Engineer: Let's begin with the two sequences. The target is SCP-like extracellular, from Dokdonia: MRILNVLLVLVVLTTSCKKKKKSNTTTSPPITSTSNRPSDSNREAAILRLVNDYRDSLGISTLRTTTLSQAQALDHTNYMVDKRLMSHDNFFKRSDYLKYKGATSVSENVGKGYLTAQGVVKGWLKSTKHKAAIESNATHTSIASIQDANGIWYDTQLFINF
The starting binder is a 72-residue minibinder: MEEVLIKIKRSLLGSDVEPELIFEDVADFFKDNGYRVLSKKLEIEGNTSINRYLAEDKDGNRYRITIIVIEE

Computed backbone of the complex, before any changes:
């Protein structure tokens, strides 16, 4: 096969490989819910305060909020309400997007069915994996809390190290 | 004194919420809403938990509240 024909085959292979990867995974924020329920800022602020009080008690730096990941937390909480399910579904999409935007690490805590901000934070601190996220070297956080039509709370907290 | 009985399916609270966490979360909910919790007791019988509270509002009215959490 001549050098020119080899170069033409390489160009076709490279263009074929790019069609699906361009549109979906790391350059655009993931959207996993078609719902747009607003979150509850009072509950979110209470969760942040309790998490930061706990971190401060251990001598760990407090977390700042960031708008960069707020849409991710909100979308995932809407997803959990849509499914009536507490899950980490699509976490790698959220993590990959945030790492594309400059994060060095991303962690996630989710909660369902806690009446109070104190309840969900206490529940997370009793779980080894959720506690590790709260105690992590994260610098920033976003929280989205949504109460469904039956009065059930769903919570997502993203922890981001920049 | 008013008496309140509530029955709740555990499935509404998520499958991994421990009975003791629910018990304390309800107490914290009353406190957050201006009630003083005078006494509380948790009883676990098989897959049912019985959460009992004596609560007082700001006017001194007392409520005996029983929340039965049922696995199914």
């Amino acid at each position: 096969m001549r050098i020119l024909n080899v170069l033409l085959v390489l160009v076709v292979l490279t263009t074929s490989c790019k069609k699906k990867k361009k549109s979906n995974t790391t350059t655009s924020p993931p959207i996993t819910s078609t719902s747009n329920r607003p979150s509850d800022s009072n509950r979110e602020a209470a969760i942040l305060r309790l998490v930061n009080d706990y971190r401060d008690s251990l001598g760990i730096s407090t977390l700042r909020t960031t708008t960069l990941s707020q849409a991710q937390a909100l979308d995932h909480t809407n997803y959990m309400v849509d499914k009536r399910l507490m899950s980490h579904d699509n976490f790698f999409k959220r993590s990959d997007y945030l790492k594309y935007k400059g994060a060095t690490s991303v962690s996630e805590n989710v909660g369902k069915g806690y009446l109070t901000a104190q309840g969900v934070v206490k529940g997370w601190l009793k779980s080894t994996k959720h506690k590790a996220a709260i105690e992590s070297n994260a610098t920033h956080t976003s929280i989205a809390s949504i109460q469904d039509a039956n009065g059930i709370w769903y919570d997502t907290q993203l922890f981001i190290n920049f | 004194m008013e008496e309140v009985l509530i029955k709740i399916k555990r499935s509404l609270l998520g499958s991994d919420v421990e009975p003791e966490l629910i018990f304390e979360d309800v107490a914290d909910f009353f406190k957050d809403n201006g009630y003083r919790v005078l006494s509380k007791k948790l009883e676990i019988e098989g897959n049912t938990s019985i959460n009992r509270y004596l609560a007082e509002d700001k006017d001194g009215n007392r409520y005996r509240i029983t929340i039965i959490v049922i696995e199914e």
Where does the binder sit?

Analyst: On a loop and the helix after it. The target's loop residues Y114, L115 and T116 lead into a helix carrying Q118, K122 and K126. The binder answers with a loop and its first helix: V17 lies on Y114, E18 pairs with K126, L21 rests on K126, D25 hydrogen-bonds to L115 and T116, D28 pairs with K122, F29 covers L115 and T116, and D32 hydrogen-bonds to Q118. These structures are computed, and each verdict on binding comes from a predicted score for the interface, not from a measurement.

Engineer: The first mutant is D25Y, in helix 1. What is at stake?

Analyst: D25 touches Y114 and L115, and its side chain hydrogen-bonds to T116 and to the backbone of L115 and T116. With tyrosine there, predicted affinity falls sharply, and the incumbent stays. The model finds no dependable placement for the mutant, so no new contacts can be read. A likely reason is that tyrosine lacks aspartate's compact negative charge.

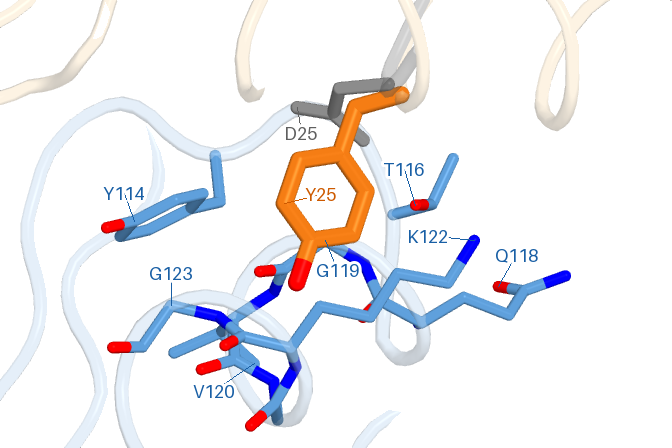
D25Y laid onto the earlier design's pose, near the target's Y114, T116, Q118 and K122, with the old side chain gray, the new one orange and the target's residues blue. Dashes in these pictures mark polar contacts in a single prediction; only those that persist from model to model count as bonds in the text.

Engineer: Next is S15P, in the loop before helix 1. Does S15 do anything at the interface?

Analyst: It has no steady contact with the target. The proline mutant is predicted to bind better, and it becomes the incumbent. P15 now rests against the target's M86, while nearby L13 reaches G113, G14 forms a backbone-to-backbone hydrogen bond with K112, and L21 also touches Y114. Proline is less polar than serine, which probably suits a neighbour like methionine.

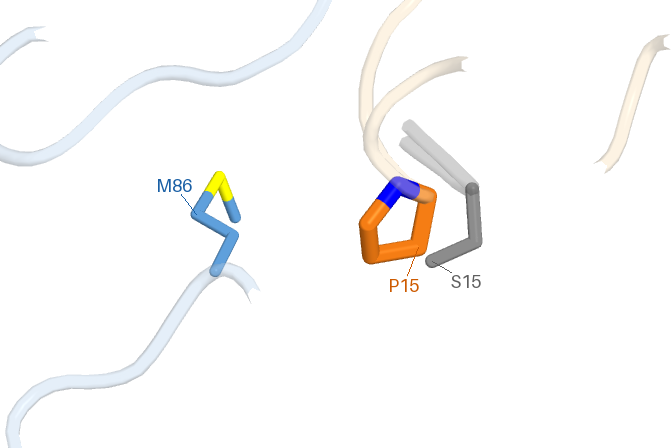
S15P beside the target's M86, with the old binder laid onto the new pose.

Engineer: Now four mutations together: E18Q, L21K, D28N and F30A.

Analyst: E18 pairs with K126, and D28 pairs with K122 and touches Q118. L21 lies over Y114, K122, G123 and K126, and F30 meets V6 near the target's N-terminus. The modelled interaction gets far weaker, so the incumbent holds. The mutant has no reliable pose. Two negative charges disappear and a positive one arrives beside target lysines, which is a plausible cause, though the four changes can't be separated.

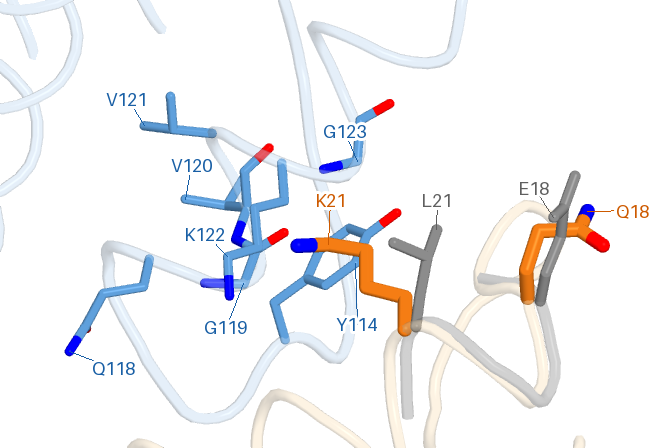
L21K and E18Q laid onto the earlier design's pose, near the target's Y114, K122 and G123.

Engineer: Then F30Y in helix 1 with Y63T in strand 4?

Analyst: Both old residues touch the target's N-terminal stretch, F30 at V6 and Y63 at I3. This pair is predicted to bind worse, and it is dropped. Neither new residue holds a steady contact, and the binder shifts. E24 gains a salt bridge with K122 and D28 touches T116, but the G14 bond to K112, the P15 contact with M86 and the E18 salt bridge all go. Those losses may outweigh the gains; which mutation causes the shift is unclear.

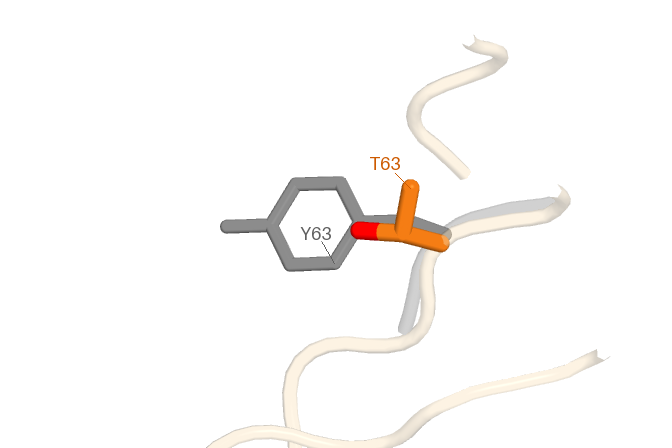
Y63T with the old binder laid onto the new pose, where no target residue is close enough to be drawn.

Engineer: A single mutation next: L13V, in the loop.

Analyst: L13 rests on G113. Trimming it to valine makes predicted affinity drop steeply, and the incumbent stays. V13 only grazes V11 of the target, the pose moves, and the contacts of G14 with K112, P15 with M86 and V26 with L115 are lost. Valine is smaller than leucine, so it probably fills this spot less well.

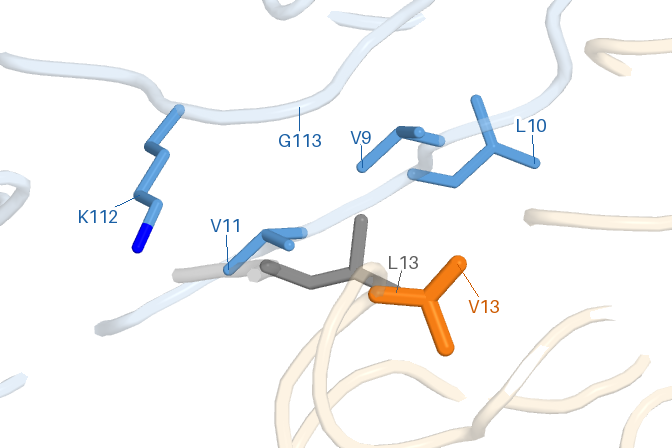
L13V near the target's V9, L10, V11, K112 and G113.

Engineer: What about L13K together with F29Y?

Analyst: L13 is on G113 again, and F29 covers L115 and T116. The modelled interaction becomes much weaker, and the mutant is set aside. No trustworthy pose emerges. Lysine brings a charge where a greasy side chain sat, and tyrosine adds a polar group to a greasy ring; either could hurt, and this mutant can't say which does.

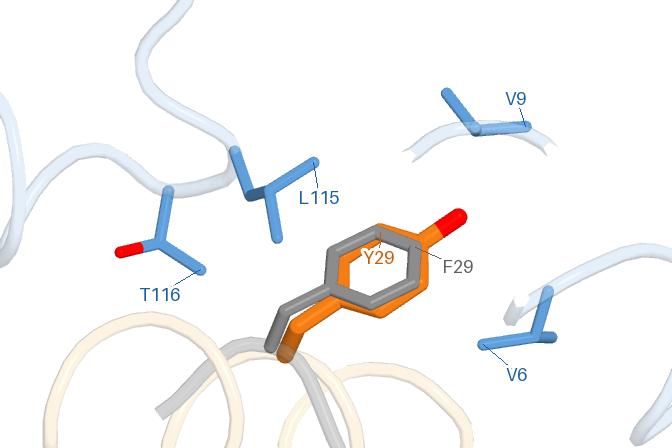
F29Y near the target's V6, V9, L115 and T116.

Engineer: Moving to strand 1, E2W and I6M.

Analyst: E2 makes only a glancing contact with I3, and I6 sits against L7, both in the target's N-terminal stretch. The double mutant is predicted to bind worse, so the incumbent is unchanged. Neither W2 nor M6 keeps a steady contact. Losing the I6 contact may contribute, but the contacts don't settle it.

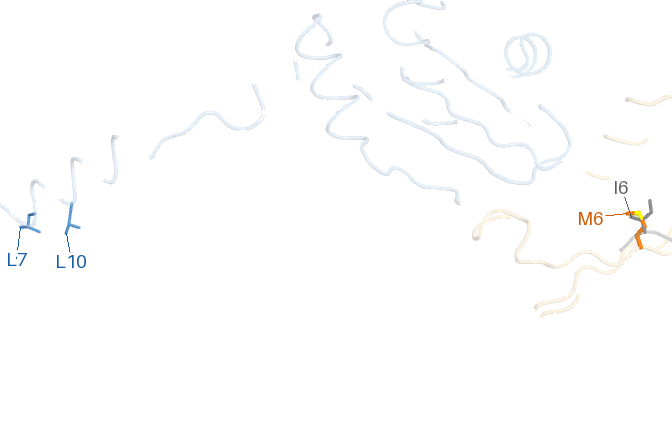
I6M near the target's L7 and L10.

Engineer: And Y35R with D59A, both in loops?

Analyst: Y35 lightly brushes M1, R2 and V6 of the target, and D59 touches nothing steadily. Predicted affinity falls a long way, and the pair is not kept. The prediction offers no firm pose. Arginine puts a positive charge near the target's R2, a possible source of repulsion, but such slight starting contacts don't explain so large a drop.

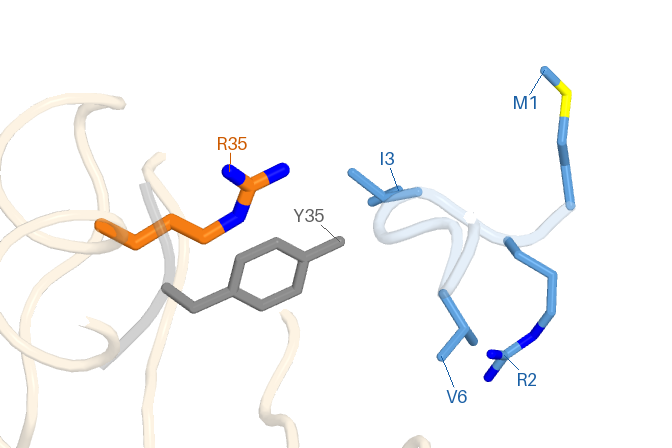
Y35R near the target's M1, R2, I3 and V6.

Engineer: V26L, in helix 1, is a small change. What does V26 touch?

Analyst: It touches L115. With leucine, predicted affinity is essentially level, and the incumbent stays. L26 meets the same L115, presumably because one greasy side chain has replaced another.

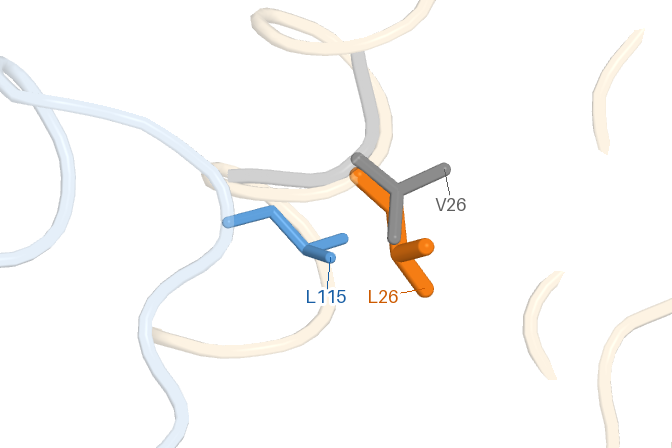
V26L beside the target's L115.

Engineer: The next mutant carries V17Y, D25S, F30V and D57L.

Analyst: V17 touches Y114, and F30 touches V6. D25 contacts Y114, L115 and G119 and keeps its hydrogen bonds to the 115–116 stretch. D57, in strand 3, has no steady contact. The mutant is predicted to bind far worse and goes no further. No pose is convincing enough to read. Serine has no charge, so the loss at D25 is a reasonable suspect, but three other changes share the blame.

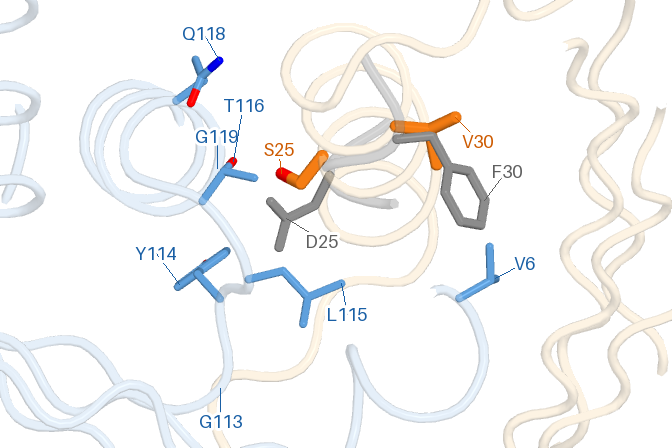
D25S and F30V laid onto the earlier design's pose, near the target's V6, Y114, L115, T116 and G119.

Engineer: E18D keeps the charge at the loop's end. How does it fare?

Analyst: E18 forms a salt bridge with K126. Shortening it to aspartate leaves the modelled interaction about as strong as before, so the incumbent remains. D18 still pairs with K126, and E20 now pairs with it too. The retained negative charge likely accounts for the tie.

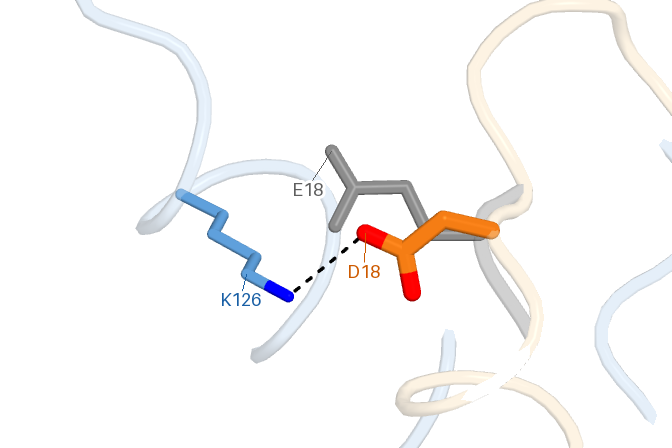
E18D beside the target's K126.

Engineer: Another set of four: L13M, D25T, D57A and Y63N.

Analyst: L13 rests on G113, D25 holds its contacts and hydrogen bonds around L115 and T116, Y63 touches I3, and D57 is free of the target. Predicted affinity plunges, and the incumbent survives. Again there is no pose to rely on. Threonine, like serine, lacks aspartate's charge, which may matter here, though the set doesn't isolate it.

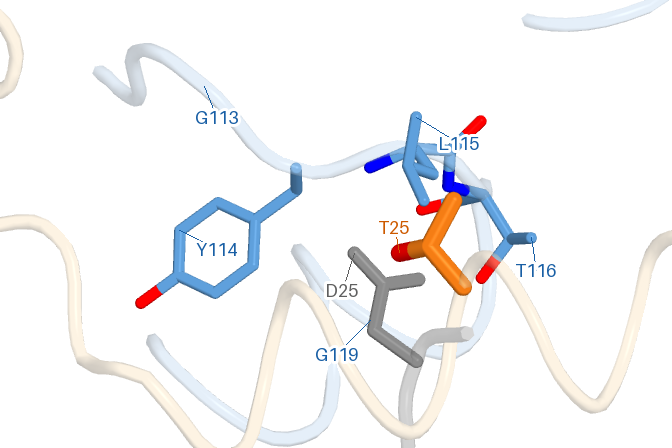
D25T laid onto the earlier design's pose, near the target's G113, Y114, L115, T116 and G119.

Engineer: Back to a single mutation, V17M in the loop.

Analyst: V17 lies on Y114. With methionine the modelled interaction gets stronger, and V17M joins S15P in the incumbent. M17 covers both G113 and Y114, and D16 picks up a hydrogen bond and a contact with Y114. L13 loses its contact with G113, and L21 its contact with Y114. Methionine's longer greasy chain probably reaches more of the loop.

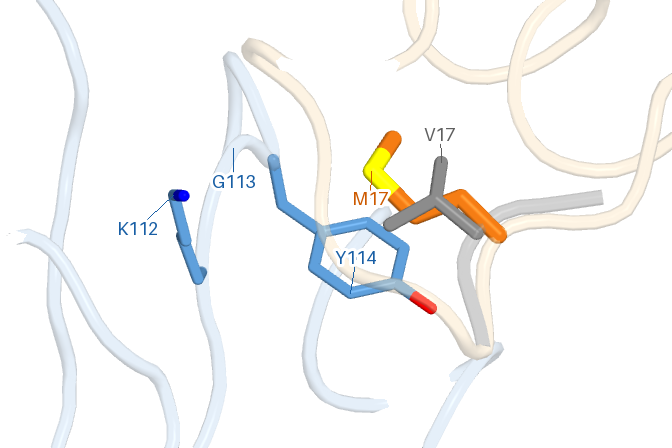
V17M near the target's K112, G113 and Y114.

Engineer: D28Y trades a charge for a ring. What does D28 hold?

Analyst: It touches T116 and Q118 and forms a salt bridge with K122. The swap leaves predicted affinity nearly unmoved, and the incumbent stays. Y28 spreads over T116, Q118, G119 and K122 and hydrogen-bonds to K122. The wider contact may make up for the lost charge.

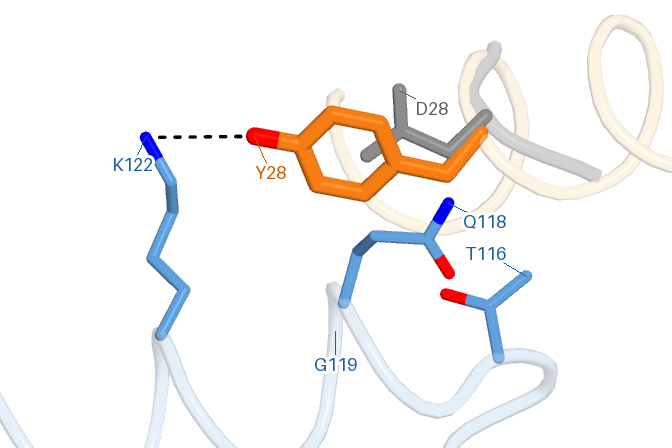
D28Y near the target's T116, Q118, G119 and K122.

Engineer: Four more together: L13F, D25E, V26I and D32E.

Analyst: L13 now only skims K112 and G113, and V26 only skims L115. D25 has its usual contacts and hydrogen bonds, and D32 hydrogen-bonds to Q118. The set is predicted to bind far worse, and it is discarded. The pose can't be trusted. Glutamate keeps the charge at 25 but is longer, so size may matter there as well as charge; the other three changes leave that open.

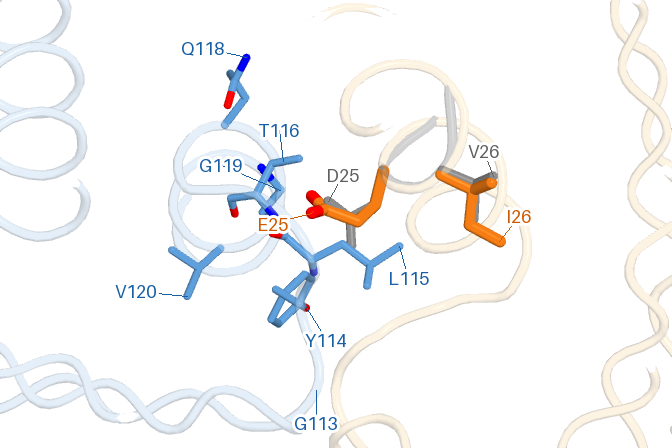
D25E and V26I laid onto the earlier design's pose, near the target's Y114, L115, T116 and G119.

Engineer: D28Y returns, now with E24D, D32N and A55V.

Analyst: D28 has the same contacts as before, and D32 hydrogen-bonds to Q118. E24 and A55 make no steady contact. This time predicted affinity rises, and all four mutations carry forward. D24 pairs with K122, Y28 covers T116, Q118 and G119, N32 keeps the hydrogen bond to Q118, and V55 still touches nothing. D24 may restore the negative charge that K122 loses when D28 goes, but the gain belongs to the set.

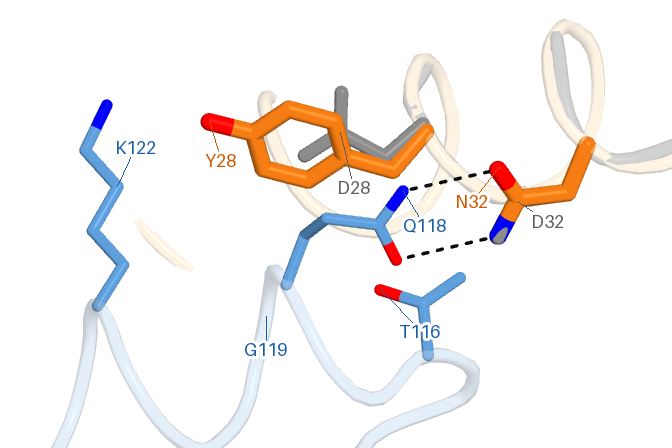
D28Y and D32N near the target's T116, Q118, G119 and K122, with the old binder laid onto the new pose.

Engineer: Next, L12Y in the loop with V26A in helix 1.

Analyst: L12 barely meets K112 and I152, and V26 barely meets L115. The pair is predicted to bind better and becomes the incumbent. Y12 settles on I152, A26 still just grazes L115, and the backbone of S11 hydrogen-bonds to K112. The pose shifts, and E18 loses its salt bridge with K126. Tyrosine's larger aromatic side chain probably helps at I152, although V26A is not tested alone.

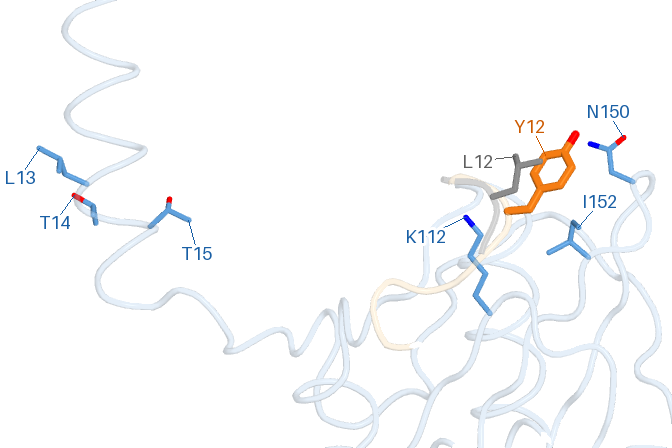
L12Y near the target's K112, N150 and I152.

Engineer: And G14R, in the same loop?

Analyst: G14 forms the backbone-to-backbone hydrogen bond with K112. Arginine there weakens the modelled interaction severely, and the incumbent stands. R14 does touch M86 and Y114 and hydrogen-bonds to Y114, and N33 reaches V6. But the K112 bond goes, as do P15's contact with M86 and D16's contacts with Y114. The large side chain has probably displaced its neighbours.

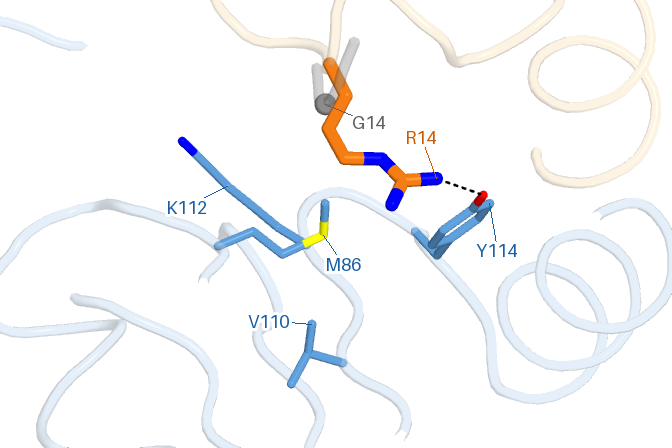
G14R near the target's M86, V110, K112 and Y114, with the old binder laid onto the new pose.

Engineer: So which design is the overall best?

Analyst: The one with L12Y and V26A added to S15P, V17M, E24D, D28Y, D32N and A55V. It is predicted to bind far better than the starting design, with a confident modelled interface.
Its sequence: MEEVLIKIKRSYLGPDMEPELIFDDAAYFFKNNGYRVLSKKLEIEGNTSINRYLVEDKDGNRYRITIIVIEE

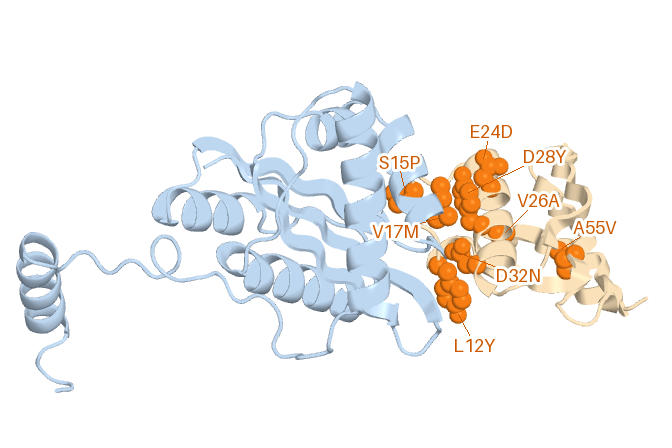
The whole final complex, with the target in pale blue, the binder in pale orange and the side chains that differ from the start as orange spheres.

Engineer: What does this target want from a binder?

Analyst: The predictions favor two cooperating surfaces. The first is the loop from 11 to 17, lying along the target's K112 to Y114, with M86 and I152 at its edges. It wants glycine at 14, proline at 15 and a flexible greasy side chain such as methionine at 17. Leucine looks best at 13: valine alone costs a great deal, while lysine, methionine and phenylalanine fail only in company. Tyrosine at 12 looks useful, with the doubt that it arrives alongside V26A.

The second is helix 1. Keep aspartate at 25, since every replacement tried there loses heavily, though only tyrosine is tested alone. Keep phenylalanine at 29, more tentatively, because its one replacement comes with L13K. Position 28 accepts aspartate or tyrosine, and a negative charge at 24 may partner tyrosine well by meeting K122. At 32, asparagine keeps the hydrogen bond to Q118. Position 26 tolerates leucine and probably alanine.

Engineer: And what should a designer avoid?

Analyst: Bulk at 14, a shortened side chain at 13, and the loss of aspartate at 25. Adding positive charge beside K122 and K126 is also a poor bet on simple charge grounds, though L21K is never isolated. E18 can become aspartate at no predicted cost, yet its salt bridge is absent from the best design, so it seems helpful at most. The contacts with the target's N-terminal stretch remain unresolved, because those positions change only in groups.